# Redesigning a minibinder for the UBX domain of Plant UBX domain-containing protein 1

The target was the UBX domain of Plant UBX domain-containing protein 1 from Arabidopsis thaliana.

Target sequence: SKLTKAVIRVRFPDNHTLEATFHPSEKIQGLIDLVKRVVAHPDVPFYLYTTPPKKQIKDFSQDFYSAGFVPGAIVYF

Starting binder sequence: MNYRPIRLRAEVPDQKNPDGTAKTYDLEARQNEDGSLKFTRFTDSSGEEISSDLIEEAERRVKREGGDSPRDIMEALIELAQ

All structures and binding effects described here were computed by a prediction model, and none was measured.

## Design 1: Ala10Lys

Ala10, in the binder's first strand, rested against target His16. Replacing it with lysine was predicted to be beneficial, and this design became the current lead.

Lys10 kept the His16 contact. The gains appeared at binder Arg71, which formed hydrogen bonds to target His16 and the Val38 backbone and reached Ala40. The benefit may therefore have been indirect, through how the neighboring helix settled.

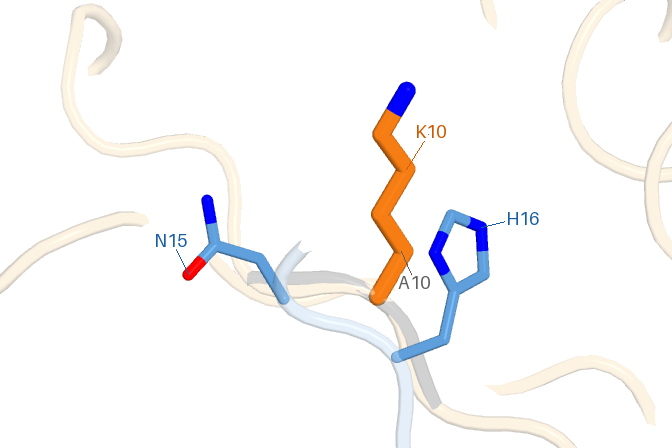
Ala10Lys, with the old side chain in gray, the new one in orange, and target Asn15 and His16 in blue. Throughout, dashed lines are the polar contacts of just the one model drawn; only those that persist from model to model count as bonds in the text.

## Design 2: Lys38Glu

This substitution reversed the charge of a third-strand residue that had no consistent contact with the target. The design scored slightly below the current lead and was set aside.

Glu38 found no partner either, but binder Arg71 lost its contacts with target His16 and its packing against Val38. That might account for the small decline, though the link to the charge reversal was unclear.

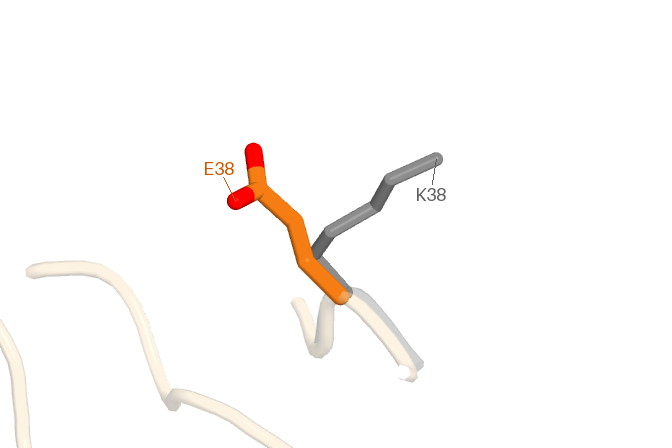
Lys38Glu, with no target residue near enough to draw.

## Design 3: Gly35Asp

Gly35, also in the third strand, hydrogen-bonded through its backbone to target Arg37. With aspartate there, predicted binding was unchanged, and glycine stayed.

The backbone bond survived, but the new acid formed no salt bridge with that arginine. Binder Leu8 gained contact with target Val38, while binder Arg71 lost packing against Val38 and Val39. Placing opposite charges near each other did not guarantee that they paired.

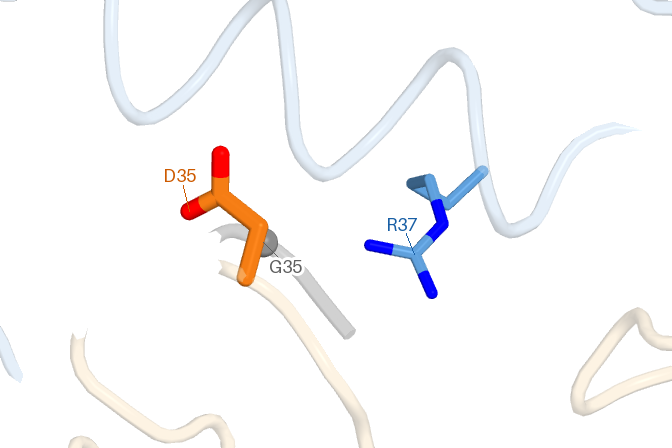
Gly35Asp beside target Arg37.

## Design 4: Arg4Ser/Ile6Met/Leu8Thr/Ser36Tyr

In the first strand, Arg4 touched target Thr21 and Phe22 and formed a salt bridge with Glu26. Ile6 lay against target Leu34, and Leu8 against target His16 and Leu18. Ser36, in the third strand, only grazed target Arg37. Changing all four brought a large predicted loss, and the design was dropped.

The binder could no longer be placed reliably, so there were no new contacts to interpret. Shortening Arg4 and making Leu8 polar plausibly removed useful packing, but no single substitution could be blamed.

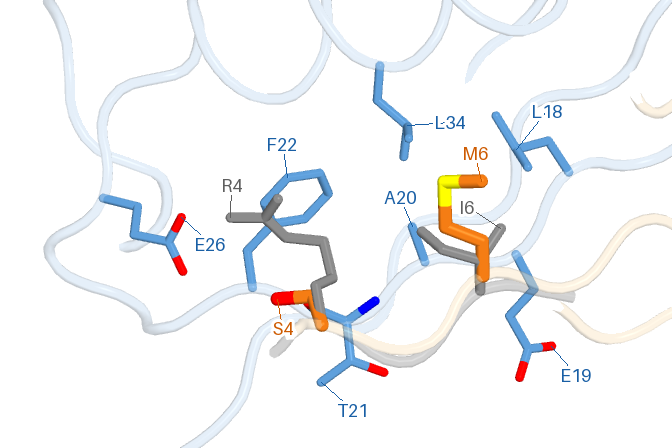
Arg4Ser/Ile6Met near target Leu18, Thr21, Phe22, Glu26 and Leu34.

## Design 5: Met1Asn/Ile6Val/Arg9Leu/Arg71Met

Met1, at the binder's tip, had no lasting target contact. Ile6 touched target Leu34, and Arg9 paired backbones with target Thr17. Arg71, in the second helix, formed a salt bridge with target Asp14 and contacted His16 and Val38 through Ala40. Predicted binding improved, and all four substitutions entered the current lead.

Met71 gave up the salt bridge but nestled against target Phe12, His16, Val38 and Val39, with a backbone hydrogen bond to Val38. A flexible, nonpolar side chain probably suited this largely hydrophobic patch. Val6 kept the Leu34 contact, Leu9 added packing against target Thr17, and Asn1 stayed free. Binder Leu8 also reached target Val38, and binder Lys10 bonded to the backbone of target Asp14. This design alone could not apportion the credit.

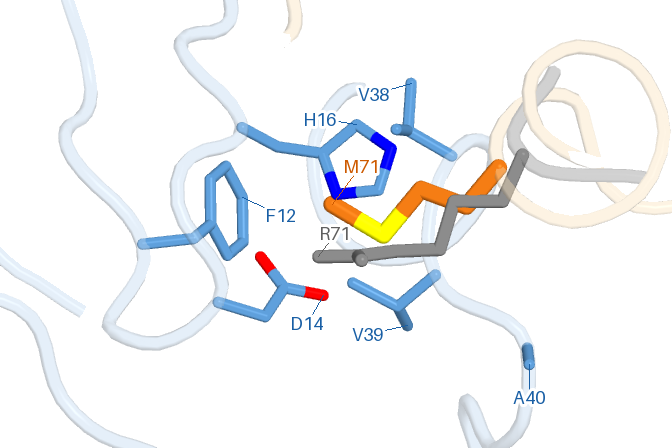
Arg71Met among target Phe12, Asp14, His16, Val38, Val39 and Ala40.

## Design 6: Pro70Trp

Pro70, in the second helix, sat against target Arg37 and Val38. Tryptophan here was predicted to be deleterious and was not kept.

Trp70 touched target Leu18 and Val38 and made backbone hydrogen bonds with Arg37 and Val38. However, binder Arg7, Leu9 and Met71 lost packing against target Glu19, Thr17 and Val39, respectively. The bulky ring may have made room for itself at the expense of the overall fit.

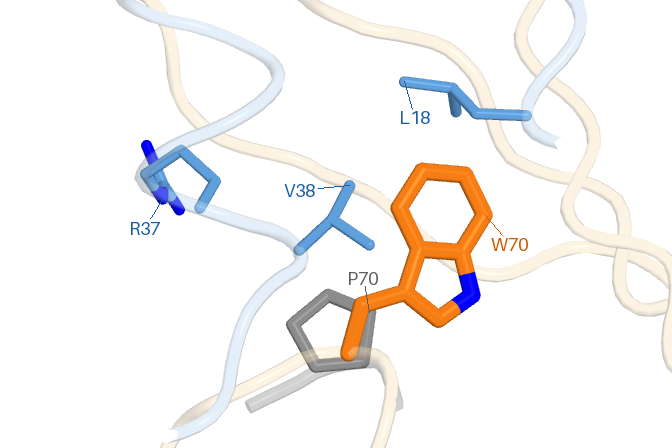
Pro70Trp with target Leu18, Arg37 and Val38.

## Design 7: Pro5Leu/Glu11Leu/Ser46Asp/Ala76Met

First-strand residues Pro5 and Glu11 made backbone hydrogen bonds with target Thr21 and Asn15, respectively. Ser46, in a loop, and Ala76, in the second helix, had no regular partners on the target. The combination was predicted to be neutral, so the current lead stood.

Leu11 kept its bond and added packing against target Asn15. Leu5 lost its bond, and binder Arg7 lost a salt bridge to target Glu19. These shifts may have cancelled out, or each may have mattered little.

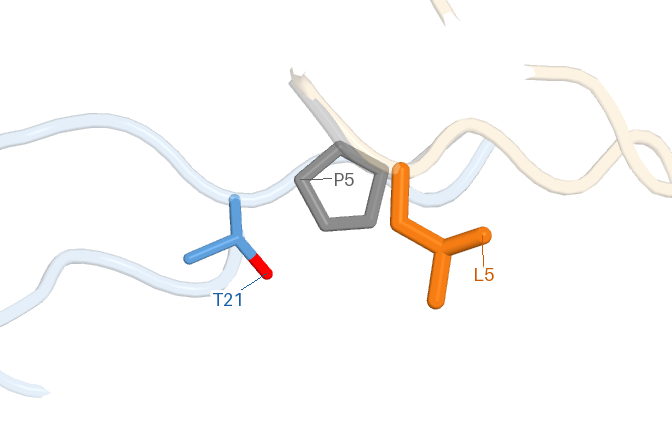
Pro5Leu next to target Thr21.

## Design 8: Met71Arg

This design restored the original arginine in place of Met71, which touched target Phe12, His16, Val38 and Val39. It scored below the current lead, and methionine was retained.

Arg71 recovered the salt bridge with target Asp14 but lost the His16 and Val39 packing and the backbone bond to Val38. Binder Leu8 also parted from target Val38. By isolating position 71, this reversal suggested that methionine had contributed to the gain in Design 5, probably because nonpolar packing was worth more here than an ion pair.

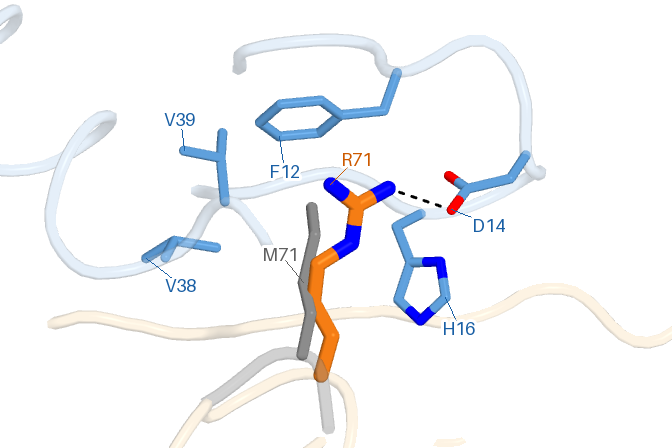
Met71Arg with target Phe12, Asp14, His16, Val38 and Val39.

## Design 9: Pro70Ala

Binder Pro70, lying against target Arg37 and Val38, was changed to alanine. The result was a slight predicted gain, and this became the current lead.

Ala70 still touched target Val38 and formed a backbone hydrogen bond with Arg37. Unlike proline, alanine has a backbone NH to donate. Tryptophan had also bonded to Arg37 yet fared worse, so the likely advantage was gaining the bond without adding bulk. Binder Arg7 and Leu9 lost some packing in both designs, so that loss did not explain the difference.

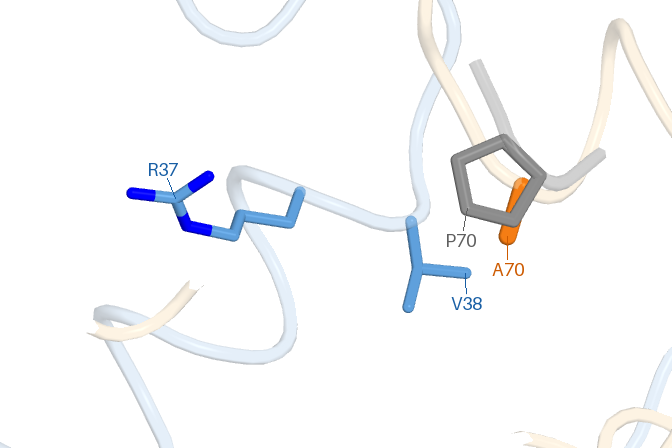
Pro70Ala beside target Arg37 and Val38.

## Design 10: Glu11Leu

Glu11, paired by its backbone with target Asn15, was now replaced on its own. Leucine scored level with the current lead and was not adopted.

The backbone bond persisted and nothing was added, as might be expected where the main chain supplies the contact.

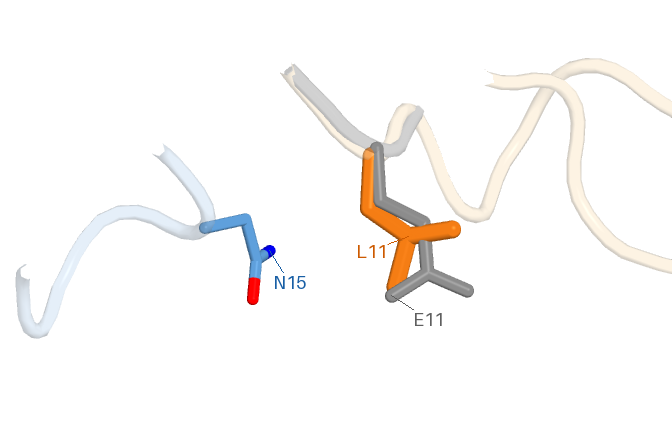
Glu11Leu next to target Asn15.

## Design 11: Arg7Lys

Arg7, in the first strand, held target Glu19 through both a backbone hydrogen bond and a salt bridge. Lysine left predicted binding unchanged, and arginine stayed.

Lys7 kept only the backbone bond. Binder Pro13 gained contact with target Asn15, while binder Pro5 lost its bond to target Thr21. The salt bridge seemed dispensable, as is common where water competes for charged groups.

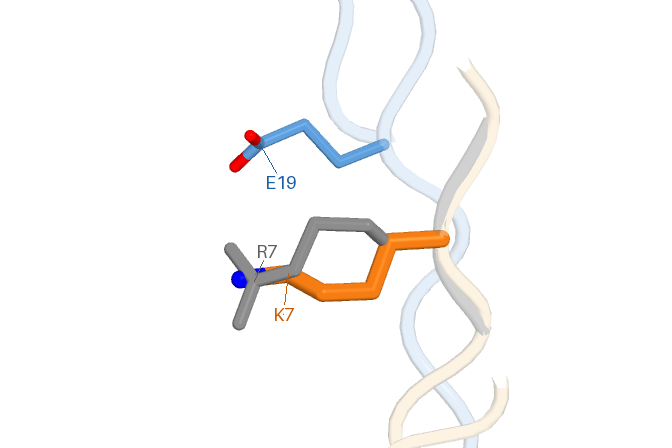
Arg7Lys beside target Glu19.

## Design 12: Pro5Glu/Glu11Lys/Phe39Tyr/Ala81Ile

Pro5 and Glu11 bonded to the backbones of target Thr21 and Asn15. Neither Phe39, in the third strand, nor Ala81, in the second helix, engaged the target consistently. The set produced no predicted gain or loss and was left behind.

Glu5 only brushed the target, and binder Lys10 lost its bond to target Asp14. Lys11 preserved its backbone pairing despite the reversed charge, again suggesting a tolerant position.

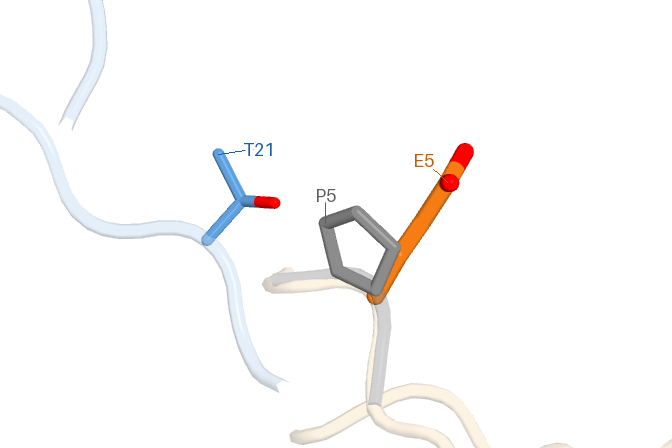
Pro5Glu near target Thr21.

## Design 13: Arg4Leu/Val6Tyr/Leu9Asn/Asp72Ile

Binder Arg4 contacted target Thr21, Phe22 and Glu26, Val6 touched target Leu34, and Leu9 paired with target Thr17. Asp72, in the second helix, skimmed target Ala40. Together the substitutions reduced predicted binding, and none was carried forward.

Leu4 kept only its packing against target Thr21. Tyr6 added target Ala20, Ile72 settled against target Ala40, and Asn9 retained its backbone bond. Elsewhere on the binder, Tyr3 and Leu37 gained contacts, while the Pro5 hydrogen bond and Arg7 salt bridge disappeared. Losing several polar interactions at once may have outweighed the added packing, but the cause was not isolated.

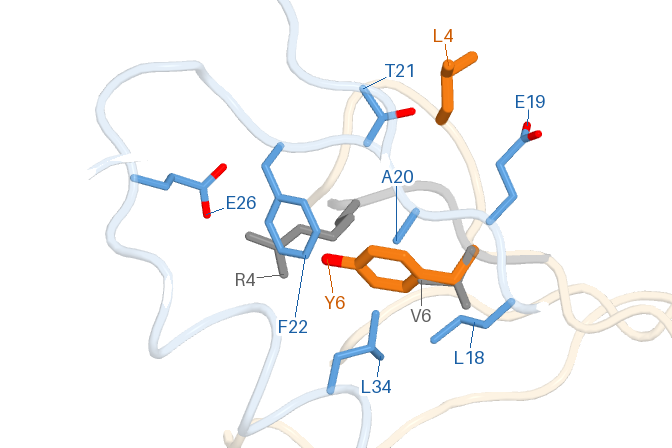
Arg4Leu/Val6Tyr near target Ala20, Thr21, Phe22, Glu26 and Leu34.

## Design 14: Ala81Val

Ala81 sat near the binder's C-terminus without a stable target contact. Valine was predicted to be neutral and was not kept.

Val81 likewise stayed off the interface. Binder Leu9 regained packing against target Thr17, with no evident benefit.

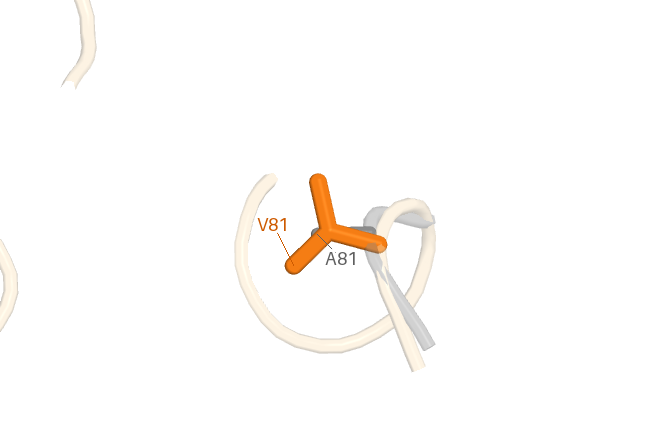
Ala81Val, with no target residue close enough to show.

## Design 15: Pro5Trp

Pro5 contributed a backbone hydrogen bond to target Thr21. With tryptophan in its place, the design scored about the same, leaving the current lead as it was.

Trp5 lost that bond and leaned against target Glu19. Either the packing compensated, or this bond at the end of the strand pairing counted for little.

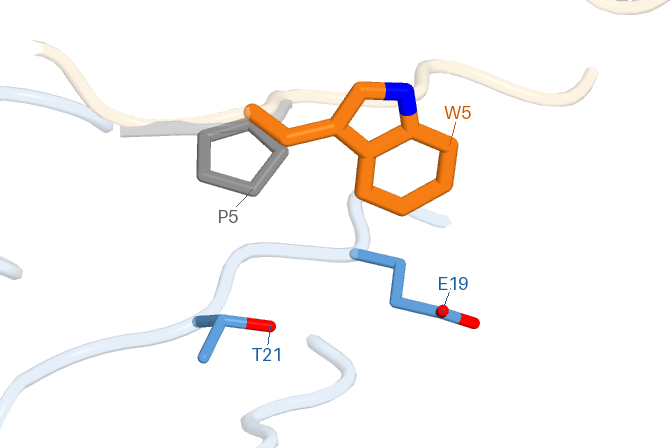
Pro5Trp with target Glu19 and Thr21.

## Design 16: Asp53Glu

Asp53, in the first helix, made no persistent contact with the target. Lengthening it to glutamate did not alter predicted binding, and aspartate remained.

Glu53 made no such contact either, so a substitution that preserved the charge probably had little to disturb.

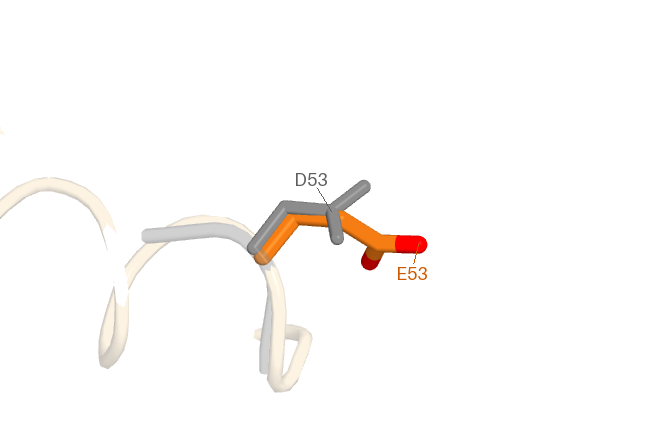
Asp53Glu, with no target residue within drawing range.

## Design 17: Val6His

Binder Val6 rested against target Leu34. Histidine was predicted to be neutral, and valine stayed.

His6 kept that contact, touched target Ala20 and Thr21, and hydrogen-bonded to the Thr21 backbone. Binder Arg4 lost its own hold on target Thr21 and Phe22, packing against Glu26 instead. Histidine appeared to take over part of its neighbor's role, which could explain the even result.

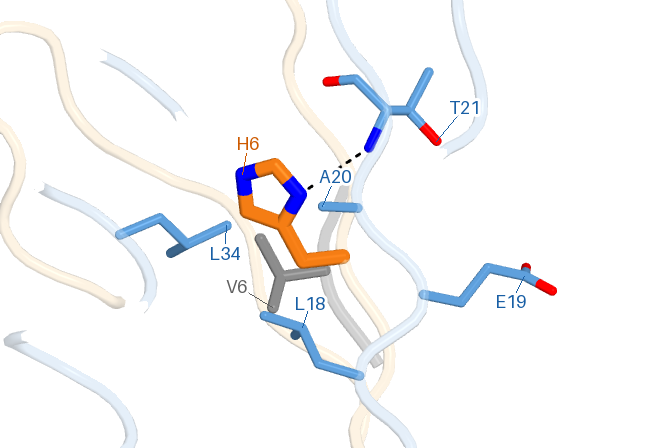
Val6His among target Leu18, Glu19, Ala20, Thr21 and Leu34.

## Design 18: Arg4Tyr

Arg4 bonded to the backbone of target Thr21, lay against Thr21 and Phe22, and paired with Glu26. Predicted binding was essentially unchanged with tyrosine, which was not adopted.

Tyr4 lost both polar interactions but kept the packing, and it touched and hydrogen-bonded to target His23. Binder Asn2, Leu9 and Leu37 gained contacts, while Pro5 lost its backbone bond. A large aromatic side chain apparently offered another way to cover this surface.

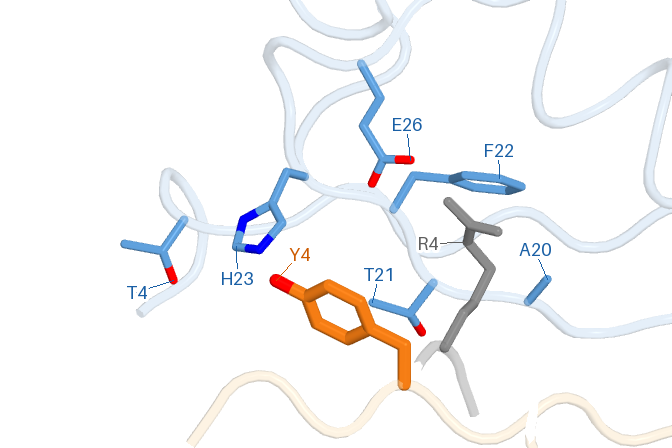
Arg4Tyr near target Thr21, Phe22, His23 and Glu26.

## The final design: Met1Asn/Ile6Val/Arg9Leu/Ala10Lys/Pro70Ala/Arg71Met

Design 9 was the best overall, combining the substitutions from Designs 1, 5 and 9. Its predicted binding was far better than that of the starting binder, and its interface was modelled with confidence.

Final binder sequence: NNYRPVRLLKEVPDQKNPDGTAKTYDLEARQNEDGSLKFTRFTDSSGEEISSDLIEEAERRVKREGGDSAMDIMEALIELAQ

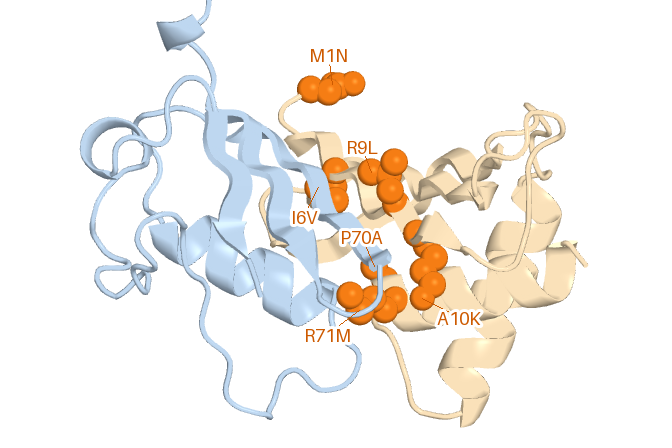
The final complex, with the target in pale blue, the binder in pale orange, and side chains that differ from the start as orange spheres.

## What this target wants from a binder

The predictions favored a binder strand paired along the target's own, with binder positions 5, 7, 9 and 11 making backbone hydrogen bonds to target Thr21, Glu19, Thr17 and Asn15. Positions 5, 7 and 11 tolerated the replacements tried, even when the bond at 5 was lost.

The intervening side chains supplied packing. Position 4 accepted arginine or tyrosine, both large and able to hydrogen-bond, and position 6 accepted valine or histidine against target Leu34. Leu8 covered target His16, Leu18 and Val38, though it was never changed alone. At position 10, beside target Asp14 and His16, lysine was preferred to alanine.

On the second helix, the predictions favored a small residue with a free backbone NH at 70, next to target Arg37 and Val38. At 71 they favored nonpolar methionine against target Phe12, His16, Val38 and Val39.

They argued against tryptophan at 70, arginine at 71 despite its salt bridge, and the combinations that shortened Arg4 while changing other first-strand residues. Single substitutions away from the interface offered no predicted gain.